# A nanobody against a DUF1292 domain-containing protein

The target is a DUF1292 domain-containing protein from a Bacillota bacterium.

Target sequence: MGENKTIKIFDENGVEKEVEVIAYFTLAMNNKDYLIYTENKTDANGNVEVYTSEVAHRDDNTTELLGVDDDNVWAEIKKVMIEIAKDGE

Starting nanobody: QVQLVESGGGLVQAGGSLRLSCTASGYISRLLSMAWYRQAPGKERELVAAILRGNIVMYADSVKGRFTISRDNTKNTVSLQMDSLKPEDTAVYYCNALIRSETTGEDEDFWGQGTQVTVSS

The two are predicted to dock like this:
Amino acid sequence: MGENKTIKIFDENGVEKEVEVIAYFTLAMNNKDYLIYTENKTDANGNVEVYTSEVAHRDDNTTELLGVDDDNVWAEIKKVMIEIAKDGE
Amino acid sequence: QVQLVESGGGLVQAGGSLRLSCTASGYISRLLSMAWYRQAPGKERELVAAILRGNIVMYADSVKGRFTISRDNTKNTVSLQMDSLKPEDTAVYYCNALIRSETTGEDEDFWGQGTQVTVSS
């Protein structure tokens, strides 16, 4: 993780939140862009949850975050996160 | 010869809860992650939840807010607490461990035998 970069996103209720970008990349398997981010919140067990979204570039030059429901994509994202977590140690 | 043993599956009514457990045994060199996957009849296996080094957790969108993965470091055990269960959660759930070989540096997946979870409406 290089610089601590944050972005503003909107949750399912339209509420704006600021999140830390962990990674932004294009997957070769489908040529789509993905964002991994965190709210930097720790659960009761001390774990930090990370979130992943597909980045969709719309015709009106806006950007939309979509859910990931392809398991092959999830497997690749897990690999990316494993390498990032390893490097942070 | 890493072995993963799952337990805790069963039949439950929609809205109910189950807790899955998976214990890893054998020689475990460098454990990179533990995870739960599931496979419903006629569907491909899918990631449900993973816990990585650095206490990082990831969940499939379909289980967010309902399932919680946790690890017991004293017993090499990972658990999946499944709340607010739905019929679409019905599947065989597999425990997975990703381990890096100290000698080759290659990562290898190990899988449990699977435990059936059935959610009736």

All structures and binding changes here are computational predictions, not measurements.

## CDR2 and the target's strand

The first mutant carries N55→T in the binder's CDR2 (numbering runs sequentially along each chain). N55 rests against target N47 and forms a backbone hydrogen bond with target V48. With this substitution, binding is predicted to be disfavoured. T55 keeps the backbone bond but loses the packing, suggesting that asparagine's side chain contributes to the fit.

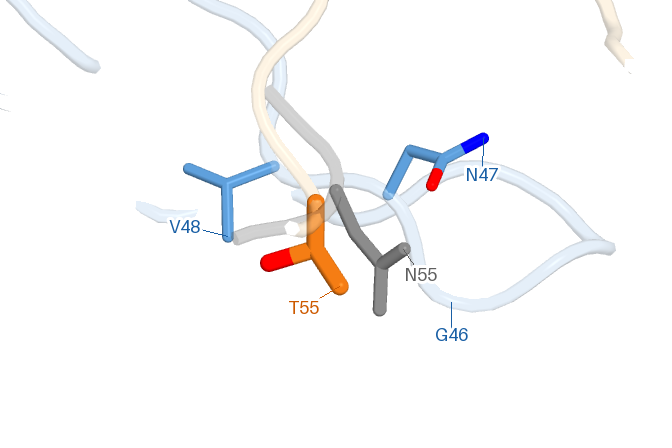
N55→T beside target N47 and V48, with the old side chain gray, the new one orange and target residues blue. The close-ups each come from a single predicted structure, whose polar contacts are dashed; the text counts only contacts that most of the models share.

M58→N replaces a methionine that lies against target V50 and M81. Engineered into the current lead, still the starting design, it loosens predicted binding. No reliable pose emerges, so lost hydrophobic contact is only a plausible explanation.

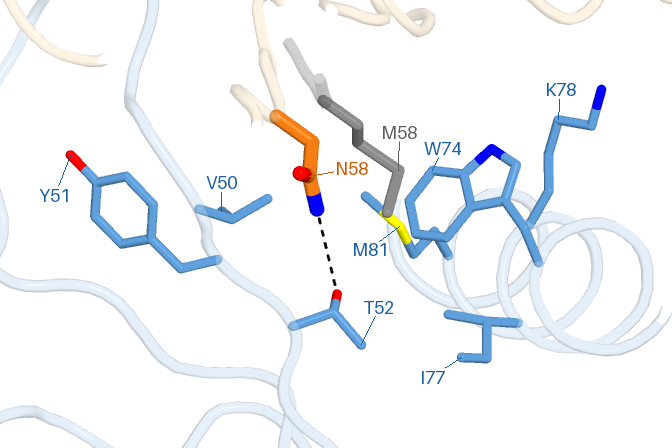
M58→N among target V50, W74 and M81.

The next mutant combines M58→N with R53→S and R100→L. R53 forms a salt bridge with target E89, while R100 sits against the like-charged target K86. The trio would seem to leave computed affinity about where it was, and is not kept. N58 now hydrogen-bonds to the backbone of target V50 and touches target W74, S53 loses the bridge, and L100 makes no lasting contact. Relieved repulsion may offset the cost of N58.

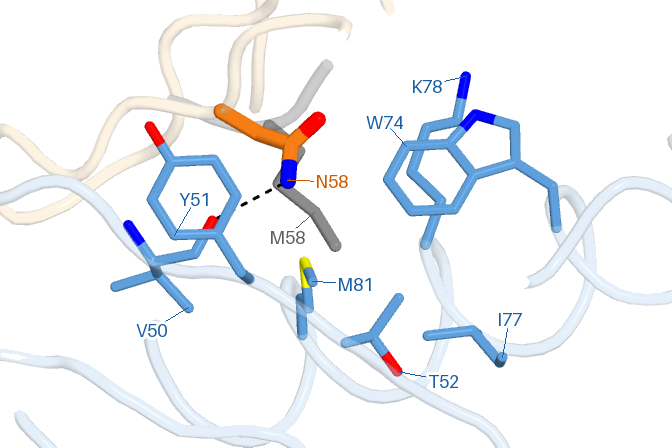
M58→N in the triple mutant, with target V50, W74 and M81.

I51→L alters a residue that only grazes target N47. It seems to leave modelled affinity intact. L51 settles more fully against that asparagine without evident benefit, and the lead keeps isoleucine.

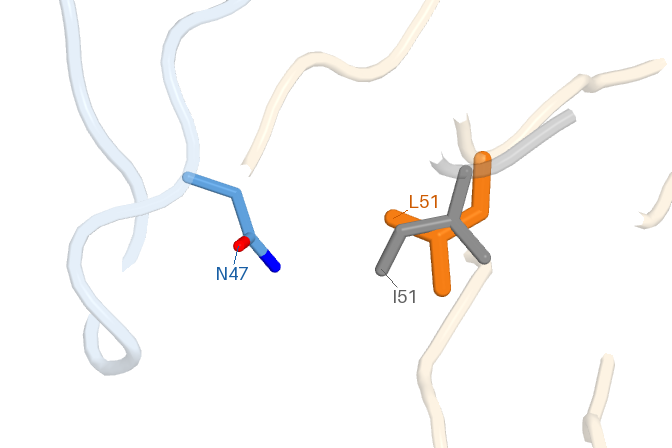
I51→L next to target N47.

N55→L puts a hydrophobic side chain in place of the amide beside target N47. The prediction is a large loss for binding. The mutant cannot be placed with confidence, but this polar neighbour may prefer a polar partner.

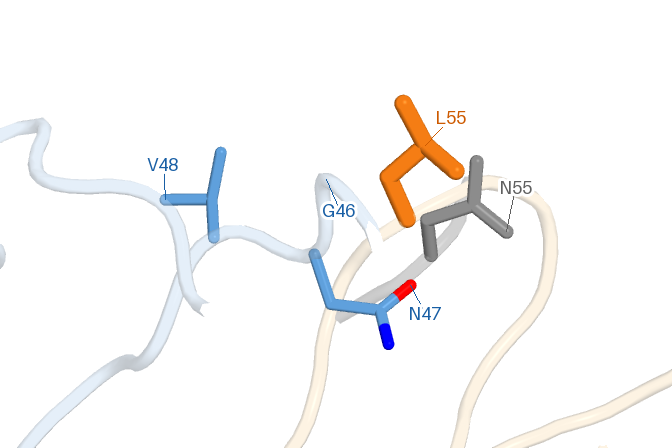
N55→L near target G46, N47 and V48.

N55→I tries a β-branched side chain at the same contact. Here the interaction is expected to be disfavoured. Like threonine, isoleucine keeps the backbone bond to target V48 and loses the packing against target N47. Since threonine is polar, asparagine's shape probably matters as well as its polarity.

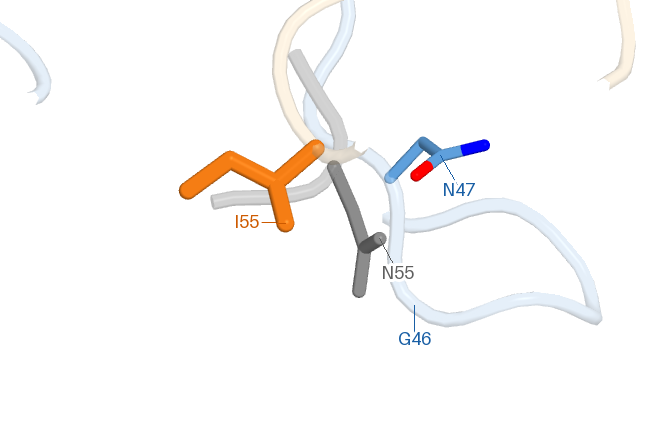
N55→I near target G46 and N47.

## CDR1 and the target's helix

S33→N enlarges a residue that lightly brushes target K78 and I82. Built into the current lead, it weakens modelled binding. No dependable pose shows why, although space beside the helix may be limited.

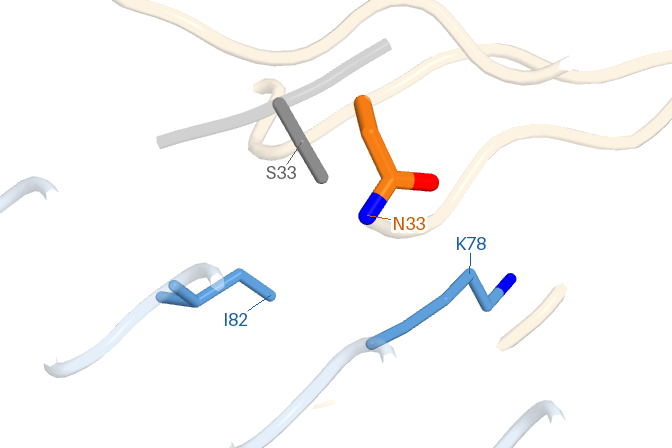
S33→N facing target K78 and I82.

R30→D reverses the charge of a residue with no stable target contact. It would seem to leave predicted affinity higher, and this mutant becomes the current lead. D30 makes no stable contact either, so direct interactions do not explain the gain. A longer-range attraction to the positive target K86 is one possibility.

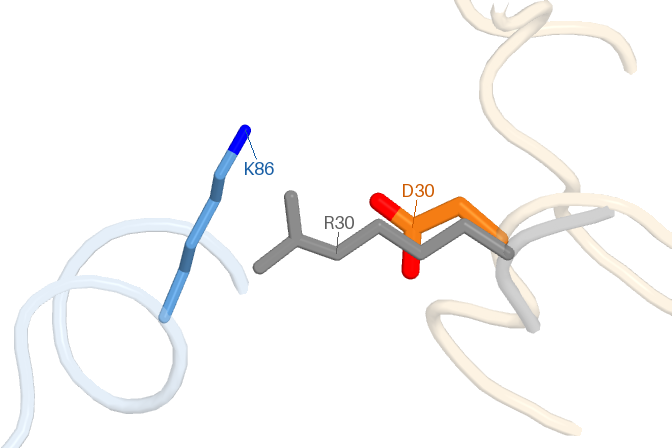
R30→D with target K86.

## Across the strand and helix

L32→F, I51→F and I56→V arrive together. In the lead, L32 touches target I82, I51 grazes target N47, and I56 lies against target V50, M81 and A85. The combination seems to diminish computed affinity. F32 shifts to target K86, F51 meets target N47, and V56 retains only target V50. Poorer coverage of the helix's hydrophobic face is a likely cause, though no single substitution can be blamed.

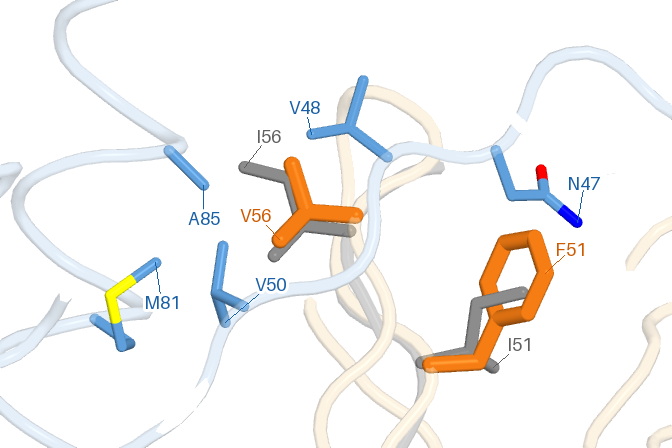
I56→V and I51→F with target N47, V50, M81 and A85.

Next come S33→R, L52→D and V57→P. S33 borders the helix, L52 covers target M81 and I82, and V57 pairs its backbone with target V48 and V50. Together they amount to a large predicted loss, and no credible pose is found. Each could contribute: arginine adds bulk, aspartate brings charge to a hydrophobic patch, and proline lacks the backbone NH used in strand pairing.

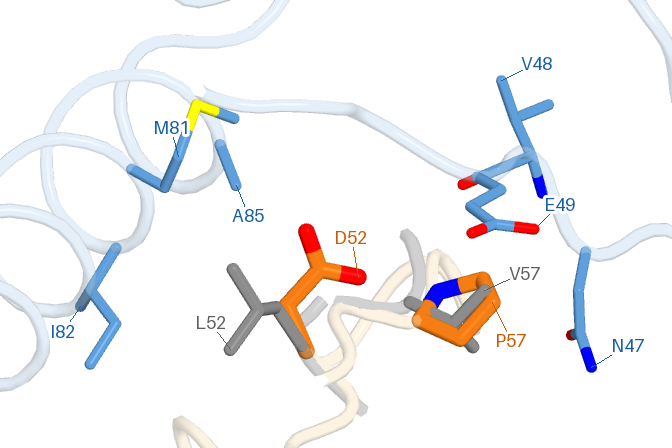
V57→P and L52→D, laid onto the earlier design's pose, with target V48, E49, M81 and I82.

Another mutant joins L52→G, M58→Y and R100→K. L52 covers target M81 and I82, M58 nestles among target V50, W74 and M81, and R100 forms a salt bridge with target E83 in this lead. Binding is predicted to be strongly disfavoured. The pose is uncertain, but glycine may leave a cavity while tyrosine crowds a site suited to flexible methionine.

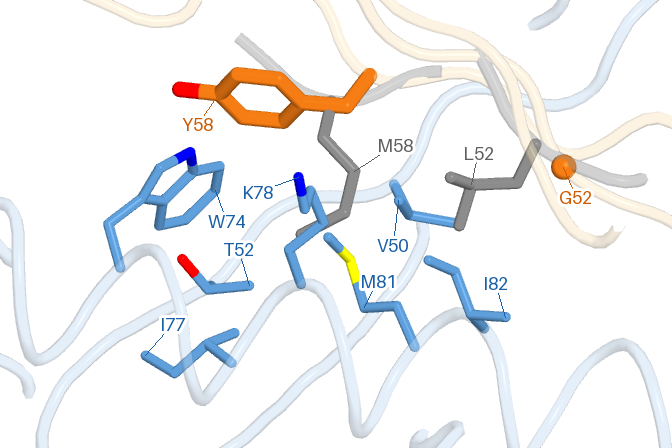
M58→Y and L52→G with target V50, W74, M81 and I82.

Y59→D replaces an aromatic ring that rests on target E49. Introduced into the current lead, it loosens computed binding. D59 places a negative charge near that glutamate, so repulsion and lost packing probably both contribute.

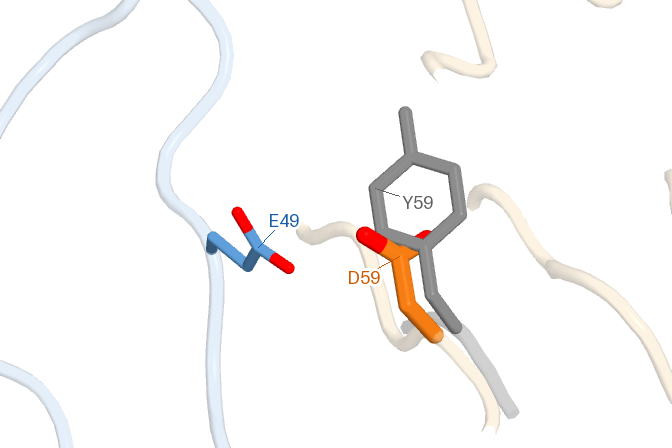
Y59→D opposite target E49.

N55→L returns, now in the lead carrying D30, again replacing the amide against target N47. Predicted affinity comes out lower. This time a pose is available, in which L55 keeps the backbone bond to target V48 but loses the packing, just as threonine and isoleucine do.

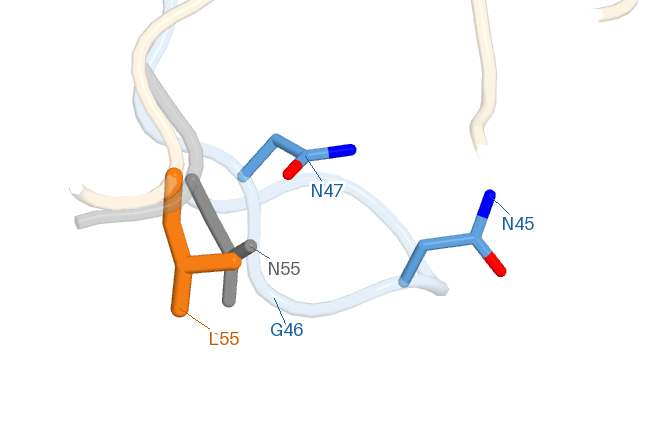
N55→L near target N45, G46 and N47.

Y59→L is combined with N96→Y and D107→N in CDR3. Y59 rests on target E49, N96 hydrogen-bonds to target K78, and D107 lies near the like-charged target E83. The set seems to diminish modelled affinity sharply. Without a trustworthy pose the cause stays open, although tyrosine at 96 could disrupt the bond to the lysine.

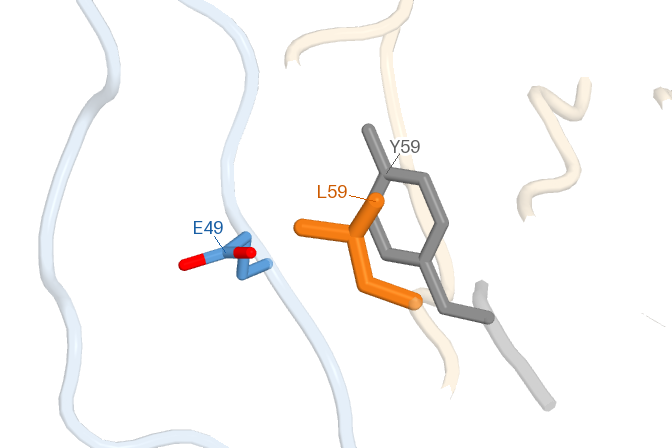
Y59→L opposite target E49.

V57→I, L98→T and D107→T follow. Besides pairing its backbone, V57 touches target N47 and E49; L98 skims target I82, and D107 neighbours target E83. For predicted binding this is essentially a non-event, and the lead stands. I57 preserves the strand contacts, T98 meets target I82, and T107 removes a repulsion. Binder R100 loses its salt bridge, however, so gains and losses may cancel.

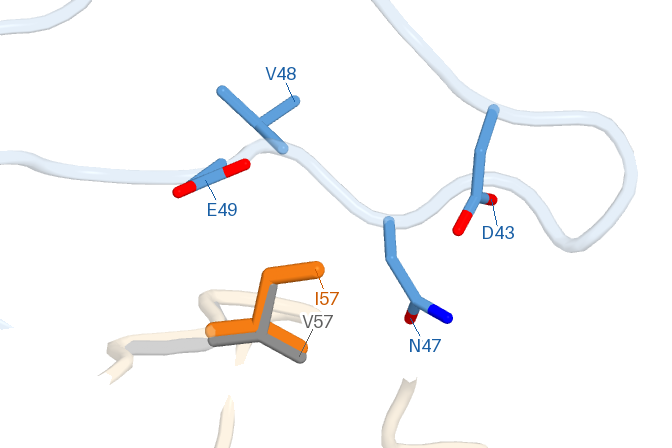
V57→I along target N47, V48 and E49.

The next mutant carries R53→Q, I56→F and E102→D. In the lead, R53 only brushes target A85 and K86, I56 contacts target V50, M81 and A85, and E102 has no steady partner. The interaction is predicted to be favoured, and all three substitutions enter the current lead.

F56 keeps isoleucine's contacts and also reaches target V48. Q53 hydrogen-bonds to target K86, which now forms a salt bridge with binder D30, while D102 stays out of contact. Fuller packing between strand and helix is an attractive explanation, but the ring's contribution is not isolated.

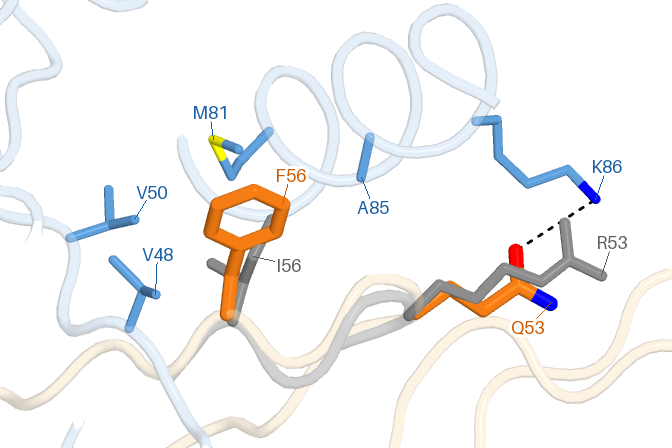
I56→F and R53→Q with target V48, V50, M81, A85 and K86.

## Around target K78 and I82

L98→T now appears alone, replacing the leucine that skims target I82. Engineered into the current lead, it tightens predicted binding and is carried forward. T98 itself only brushes target K78 and I82. However, binder S33 now packs against target I82, and binder N96 regains a bond to target K78 that was lost in the preceding step, although Q53 loses its own hydrogen bond. The smaller residue may let its neighbours settle onto the helix, a benefit not apparent in the earlier combination.

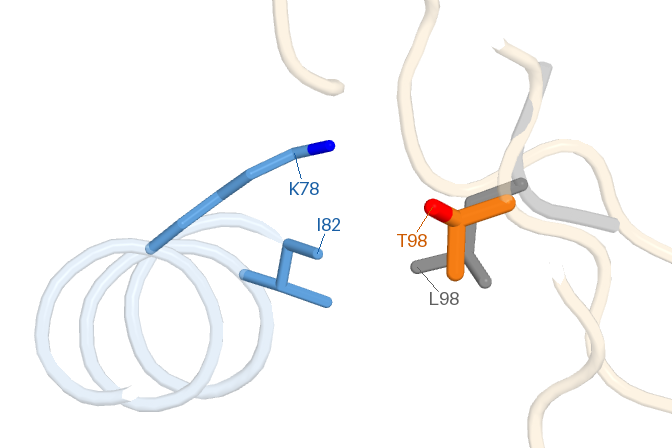
L98→T near target K78 and I82.

A35→G removes a methyl group from a residue in marginal contact with target K78. Computed affinity would seem to stay about where it was, and the lead keeps alanine. G35 has no lasting target contact, which suggests that the original touch contributes little.

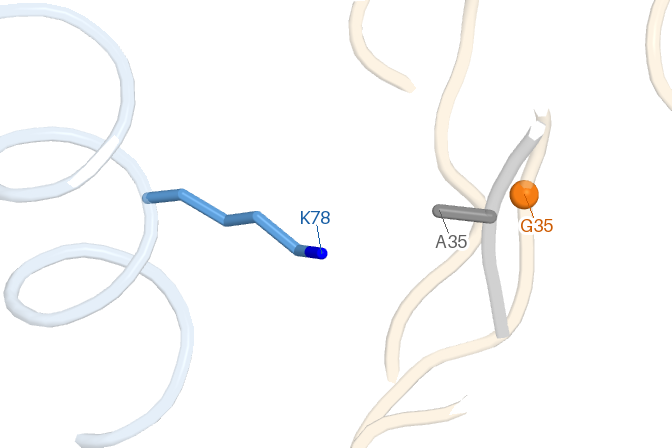
A35→G near target K78.

L32→G removes a side chain that lies across target I82 and K86. It seems to diminish predicted affinity greatly. G32 scarcely reaches target I82 and no longer touches the lysine, so the likely cost is lost nonpolar packing against the helix.

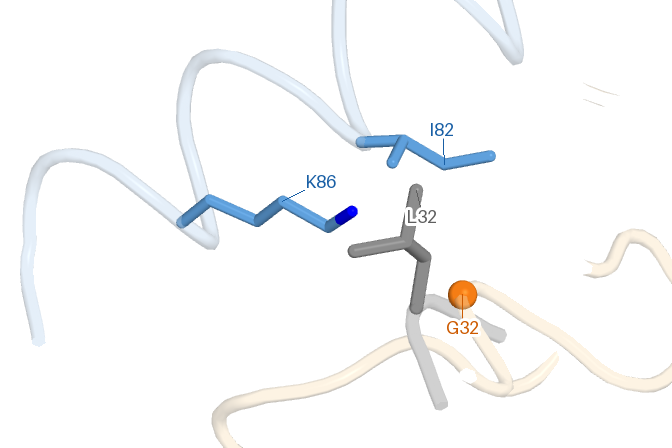
L32→G facing target I82 and K86.

## The whole interface

The best design overall carries R30→D, R53→Q, I56→F, L98→T and E102→D. Its predicted binding is far better than that of the starting nanobody, and its interface is modelled with moderate confidence.

Final nanobody: QVQLVESGGGLVQAGGSLRLSCTASGYISDLLSMAWYRQAPGKERELVAAILQGNFVMYADSVKGRFTISRDNTKNTVSLQMDSLKPEDTAVYYCNATIRSDTTGEDEDFWGQGTQVTVSS

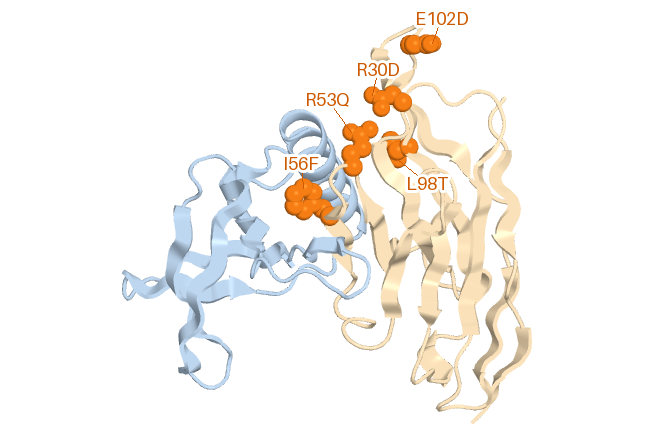
The final complex, with the target pale blue, the binder pale orange and side chains that differ from the start as orange spheres.

The predictions favour a binder whose CDR2 backbone, at positions 55 and 57, pairs with target V48 and V50. Asparagine is preferred at 55 over threonine, isoleucine and leucine. Valine suits 57, where isoleucine also preserves the pairing. Beside this strand, hydrophobic binder residues L32, L52, F56 and M58 cover a surface formed by target V48, V50, W74, M81, I82 and A85.

Around that core, the predictions favour complementary polar groups: binder D30 near target K86, binder R100 near target E83, and binder Y37 and N96 hydrogen-bonding to target K78. Small polar residues suit binder positions 33 and 98, and tyrosine suits 59.

On the evidence of single substitutions, a designer should avoid stripping the side chain from binder position 32, putting asparagine at 33 or (on its own) at 58, and placing an acid opposite target E49. Proline at 57 and aspartate or glycine at 52 also look unfavourable, although those predictions come only from combined substitutions.